The site on transcription factor Pcc1 from Neocallimastigaceae poses a problem of mixed chemistry: a nanobody must cover oily patches on a largely helical surface while accommodating the charges among them. All structures and outcomes here come from computer prediction rather than laboratory measurement.

Target sequence: MFEHQLSIKIPFPEKKYAEIAARTLNVDNELKQDIIERTITTDKNVLIINFESSNAKSLRTSTQNIMELLALITKTMGEFNDK

Starting nanobody: QVQLQESGGGSVQAGGSLTLSCAASGYTGPILAMGWFRQAPGKENEGVAAIYVEADVPTYADSVKGRFTISRDNAKDTVYLRMNSLKPEDTAIYYCASSQLNPRRLSLNLYWGQGTQVTVSS

Co-folded model of the target and the binder:
Amino acid sequence: MFEHQLSIKIPFPEKKYAEIAARTLNVDNELKQDIIERTITTDKNVLIINFESSNAKSLRTSTQNIMELLALITKTMGEFNDK
Amino acid sequence: QVQLQESGGGSVQAGGSLTLSCAASGYTGPILAMGWFRQAPGKENEGVAAIYVEADVPTYADSVKGRFTISRDNAKDTVYLRMNSLKPEDTAIYYCASSQLNPRRLSLNLYWGQGTQVTVSS
Repeated sequence: MFEHQLSIKIPFPEKKYAEIAARTLNVDNELKQDIIERTITTDKNVLIINFESSNAKSLRTSTQNIMELLALITKTMGEFNDK
Repeated sequence: QVQLQESGGGSVQAGGSLTLSCAASGYTGPILAMGWFRQAPGKENEGVAAIYVEADVPTYADSVKGRFTISRDNAKDTVYLRMNSLKPEDTAIYYCASSQLNPRRLSLNLYWGQGTQVTVSS
């Protein structure tokens, strides 16, 4: 059904951080289900994000947005947990 | 706008206990994390403890693990830091901080309280 697919796997130092990231990202789900499908799960310390889309531009935009959100989440983790 | 008000600071002898609280108001969106930082005279600001709201997961600096406990009261938007077995090295100004993540705006805002003094004498 969807022609375009992307899988992103991001290892974290500990399982709890991957789970924090997954729960945080899952708060605001994608609303355009007929164009793009997103799943966010964890396996141990690895965050797993899968995208499927019928539209390459939508896939690129959604990927960019989630990477920007991840950068903000990991920045917060660095602010509060390191040092 | 988010405002953070700390309370519970004071002076205690080594081995004593204190509980800090941080009341938050003016939320404009979801909070990613709330936590505590401290700054001793002549030293850099350091993270002490944080709680991630959606996951309800606490984290601690190595120097306070086993002695400090962070908790959150969701009904009152209040975060607590219970400090046990206090040492003179824990003497610092303790700041509450809150990180708000807006997924739709792709923005992060970090808010700080004004600080509360904790003094631990030997």

Residues are numbered sequentially along each chain, not by an antibody scheme. Every substitution is in the binder, and each mutant is built on and compared with the best design so far.

## Mutant 1

Problem: Does L to I at position 106 reduce predicted affinity?

Solution: No, it seems steady, so leucine stays. In this CDR3 position, leucine rests against target L69, while isoleucine also reaches N65 and E68. The wider contact brings no evident benefit.

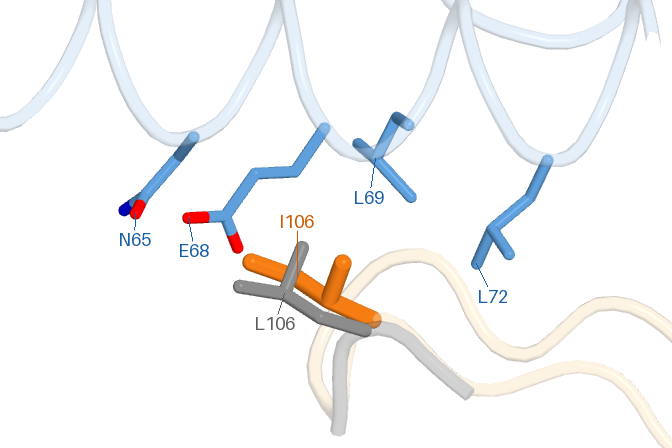
L to I at position 106 near target N65, E68 and L69, with the old side chain gray, the new one orange and target residues blue. Each close-up shows one of several predicted models, with close polar atoms joined by dashes; the text follows the consensus of the predictions, so the two can differ.

## Mutant 2

Problem: Should I prioritize L to S at position 106?

Solution: Yes, predicted binding rises, and serine is carried forward. It gives up target L69 and only grazes L72. Binder S99 adds contact with target T76, while binder L32, L101 and P103 each lose a contact. The smaller side chain may let CDR3 settle more comfortably.

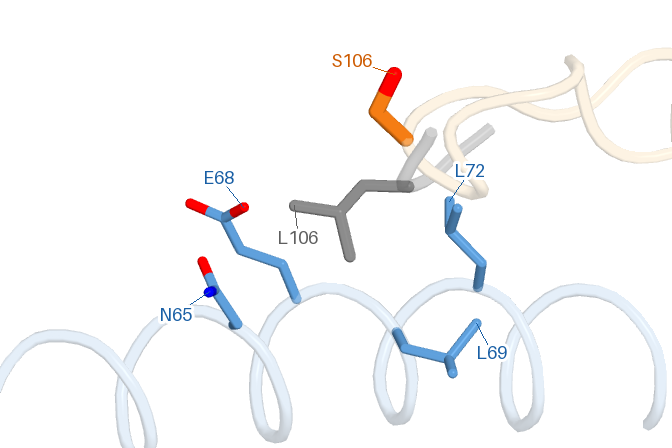
L to S at position 106, with target L69 and L72.

## Mutant 3

Problem: How does L to I at position 32 change predicted affinity?

Solution: It probably lowers it, so leucine stays. Both side chains lie against target I73 and T76, so the contacts do not explain the drop. Isoleucine branches nearer the backbone, which may suit CDR1 less well.

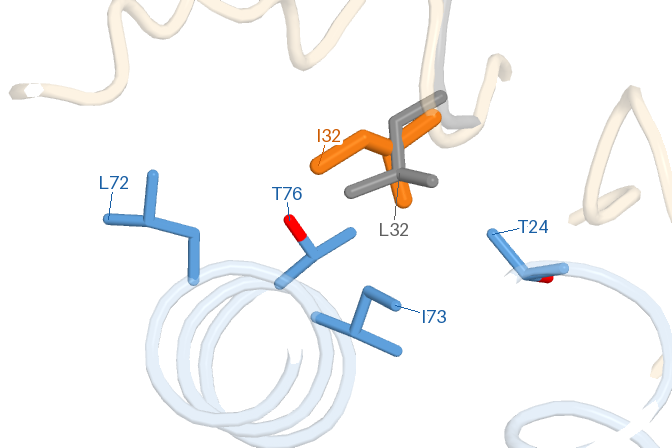
L to I at position 32, with target I73 and T76.

## Mutant 4

Problem: In the model, does S to K at position 99 tighten or loosen the complex?

Solution: It loosens it greatly and is dropped. This CDR3 serine hydrogen-bonds to target T76 and nestles against F80. A long, charged lysine probably cannot fit there, but the mutant's placement is too uncertain to reveal its contacts.

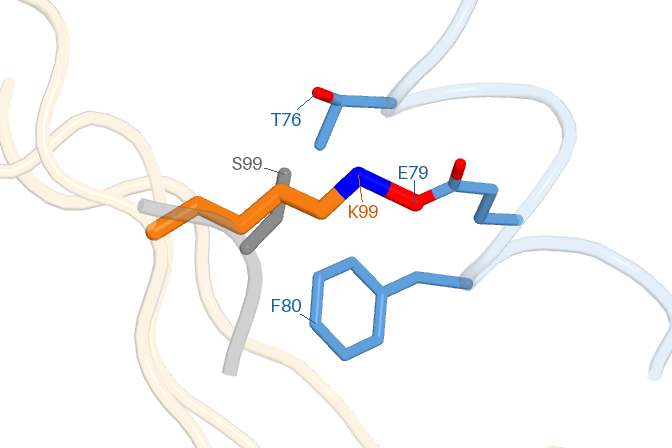
S to K at position 99, with target T76 and F80.

## Mutant 5

Problem: Would S to R at position 98 make a stronger or weaker predicted binder?

Solution: Much weaker, so serine stays. Both residues only brush target F80, leaving the loss unexplained by contacts. Arginine's bulk might disturb the base of CDR3.

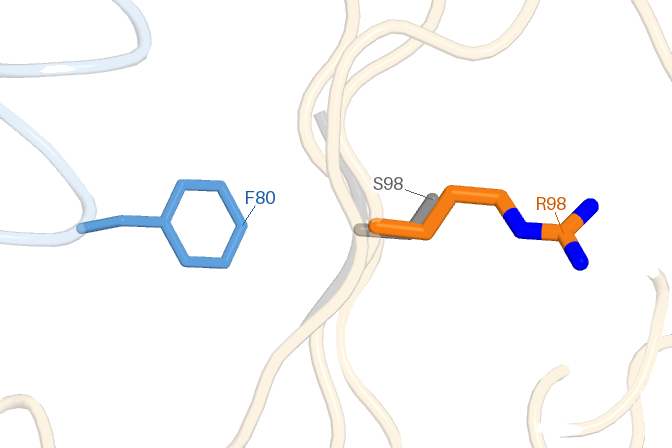
S to R at position 98, with target F80.

## Mutant 6

Problem: Does L to Y at position 110 reduce predicted affinity?

Solution: No, it seems steady, and leucine is retained. Either CDR3 side chain covers target E79 and F80, suggesting room for an aromatic ring but no reward. Binder K65 also approaches the similarly positive target K16.

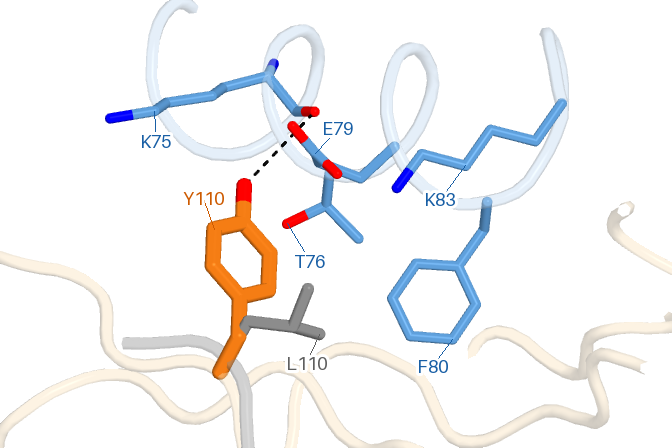
L to Y at position 110, with target E79 and F80.

## Mutant 7

Problem: Should I prioritize V to I at position 57?

Solution: Yes, predicted binding rises, making this the best design so far. Valine in CDR2 touches target I20, whereas isoleucine spans E19, I20 and R23. Its extra carbon probably buries more surface, including the nonpolar stems of those charged residues. The gain comes despite binder K65 nearing target K16.

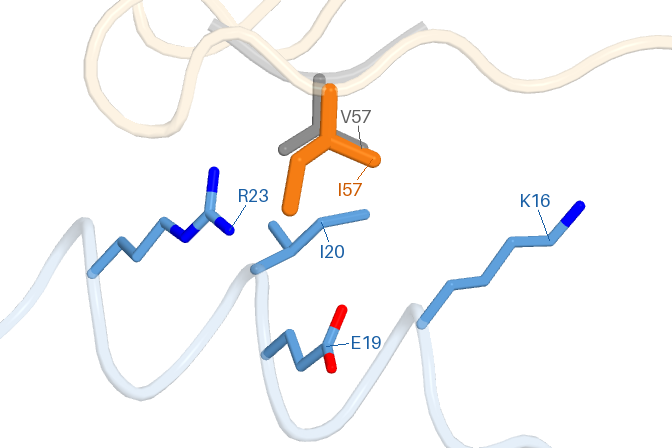
V to I at position 57, with target E19, I20 and R23.

## Mutant 8

Problem: How does S to L at position 106 change predicted affinity?

Solution: It probably lowers it, so serine stays. Serine skims target L72, while the restored leucine presses against E68 and L69. Binder S99 gains contact with target F80, but binder R105 loses its salt bridge to target D28. Bulk here may shift the loop unfavorably.

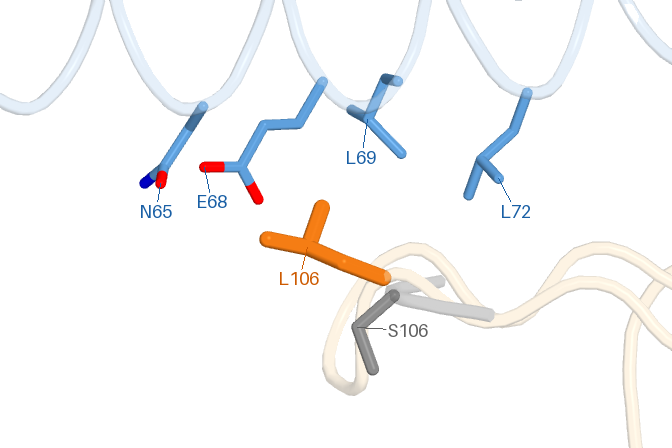
S to L at position 106, with target E68, L69 and L72.

## Mutant 9

Problem: In the model, does D to T at position 56 tighten or loosen the complex?

Solution: It loosens it, so aspartate stays. Both CDR2 residues make only glancing contact with target R23, which does not account for the result. Aspartate may offer longer-range attraction to that arginine or support the loop's shape.

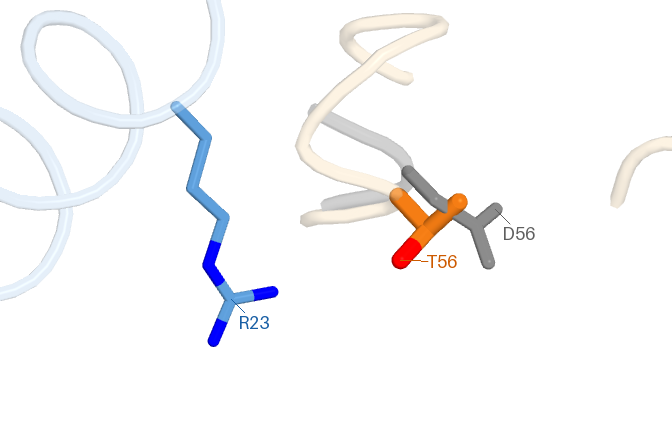
D to T at position 56, with target R23.

## Mutant 10

Problem: With binder I57 now in place, would L to Y at position 110 make a stronger or weaker predicted binder?

Solution: Neither, so leucine again stays. Tyrosine keeps leucine's contacts with target E79 and F80. Elsewhere, target F80 gains binder S99 as a partner and loses A33, apparently an even trade.

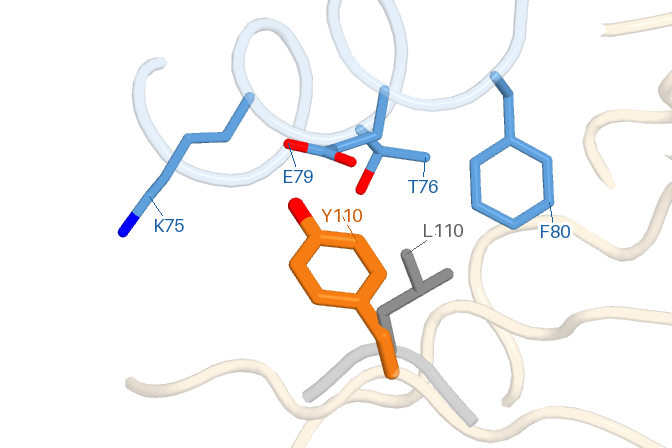
L to Y at position 110 in the I57 design, with target E79 and F80.

## Mutant 11

Problem: Does L to S at position 108 reduce predicted affinity?

Solution: No, it seems steady, and leucine is retained. This CDR3 leucine leans on target K75, whereas serine forms hydrogen bonds to it, including a backbone one. Binder L32 also reaches target L72. Polar bonding may compensate for the lost nonpolar contact.

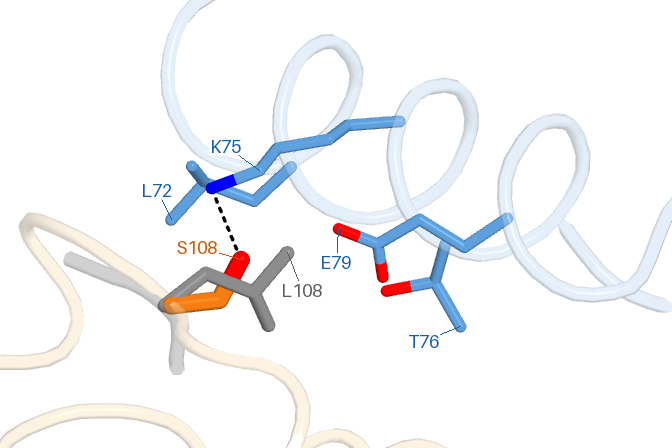
L to S at position 108, with target L72 and K75.

## Mutant 12

Problem: Should I prioritize L to D at position 110?

Solution: No, predicted binding falls, so leucine stays. Aspartate abandons the packing against target E79 and F80 and puts a negative charge beside E79. Binder S99 loses its hydrogen bond and packing with target T76, and binder L101 leaves target L69. Repulsion and lost nonpolar cover probably unsettle CDR3.

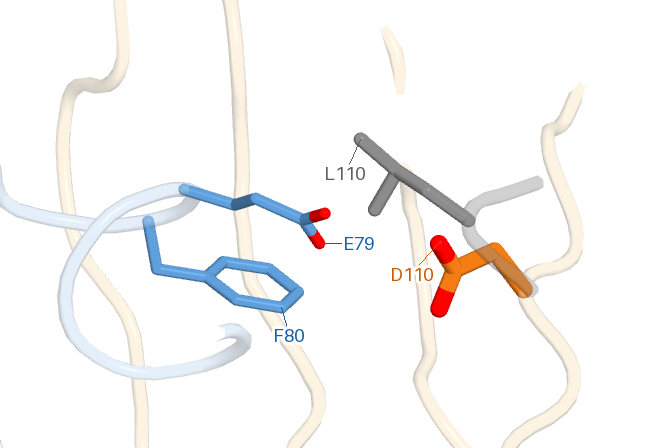
L to D at position 110, with target E79 and F80.

## Mutant 13

Problem: How does A to T at position 55 change predicted affinity?

Solution: It probably lowers it, so alanine stays. Both touch target I20 and R23, but threonine loses the backbone hydrogen bond to R23, and binder I57 loses contact with that arginine too. The branched side chain may nudge CDR2 away from the helix.

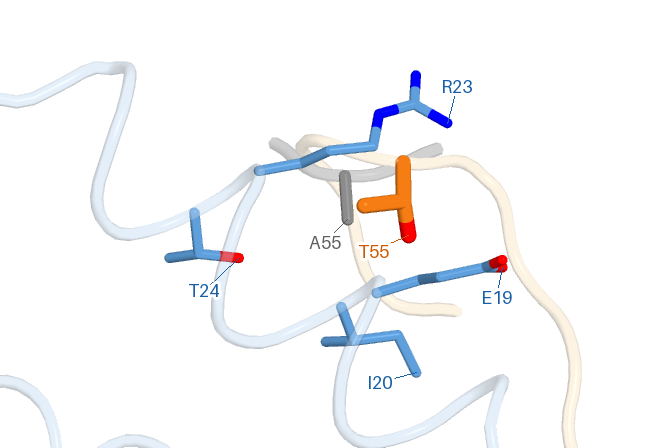
A to T at position 55, with target I20 and R23.

## Mutant 14

Problem: In the model, does P to R at position 30 tighten or loosen the complex?

Solution: It tightens it, and arginine is carried forward. The CDR1 proline makes no consistent contact with the target. Arginine forms a salt bridge with target D28 and a hydrogen bond to the backbone of T24. Its reach and positive charge appear well matched to this acidic spot.

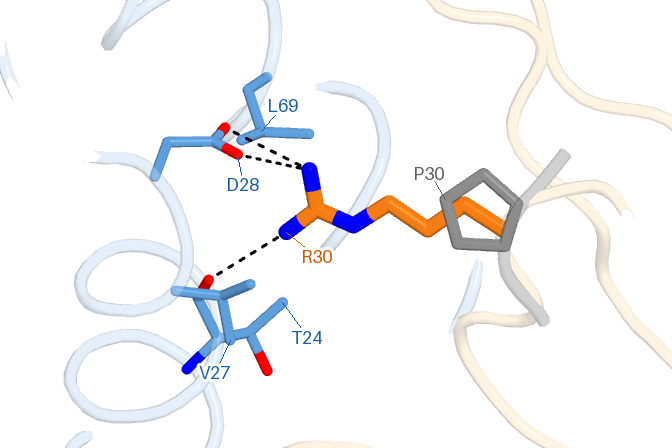
P to R at position 30, with target T24 and D28.

## Mutant 15

Problem: Would L to V at position 108 make a stronger or weaker predicted binder?

Solution: Neither, so leucine stays. In this design, leucine meets target L72, K75 and T76. The shorter valine loses T76, while binder L110 gains target E79. As with serine, the position seems tolerant of a smaller residue.

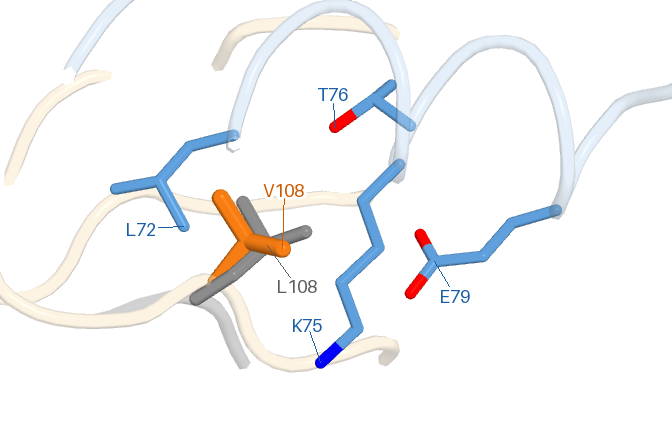
L to V at position 108, with target L72, K75 and T76.

## Mutant 16

Problem: Does S to P at position 106 reduce predicted affinity?

Solution: No, it seems steady, and serine is retained. Serine lightly brushes target E68 and L72, while proline sits against E68. Compactness therefore seems to matter more here than a hydroxyl group.

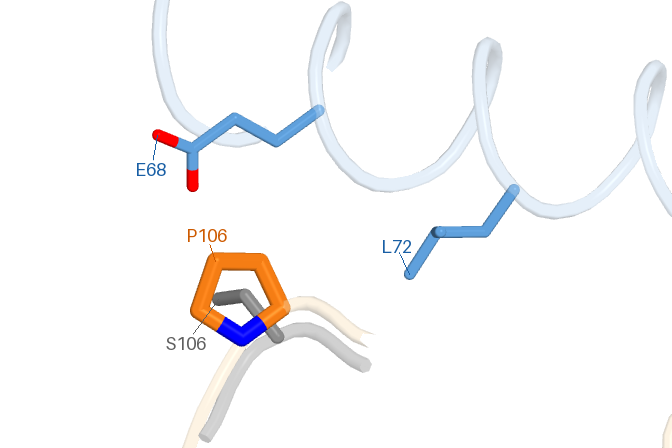
S to P at position 106, with target E68 and L72.

## What the target favors

The best design overall is mutant 14, which combines L to S at position 106, V to I at position 57 and P to R at position 30. It is predicted to bind far better than the starting nanobody, with a confidently modelled interface.

Final nanobody: QVQLQESGGGSVQAGGSLTLSCAASGYTGRILAMGWFRQAPGKENEGVAAIYVEADIPTYADSVKGRFTISRDNAKDTVYLRMNSLKPEDTAIYYCASSQLNPRRSSLNLYWGQGTQVTVSS

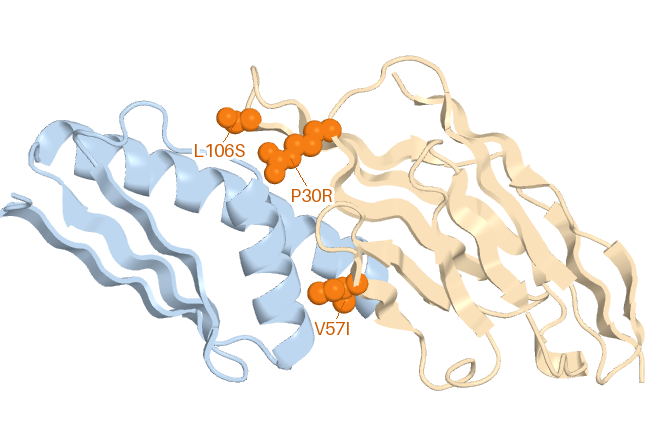
The final complex, with the target pale blue, the binder pale orange and side chains that differ from the start as orange spheres.

The predictions favor nonpolar cover over the target's helices. Binder A33, F37, A50, A97 and L110 surround target F80, binder Y52 meets target I20 and M77, and binder L101 meets target L69 and L72. Of these positions, only 110 is varied, and it accepts leucine or tyrosine. Leucine is preferred to isoleucine at binder position 32, against target I73 and T76, while isoleucine is preferred to valine at 57, against target E19, I20 and R23.

The favored polar anchors are arginine at binder position 30, paired with target D28, and serine at 99, bonded to target T76. The models also prefer alanine at 55, aspartate at 56 and a compact residue at 106, whereas 108 tolerates leucine, valine or serine.

Above all, the predictions argue against lysine at binder position 99 and arginine at 98. They also disfavor a negative charge at 110, threonine at 55 or 56, and leucine or isoleucine at 106.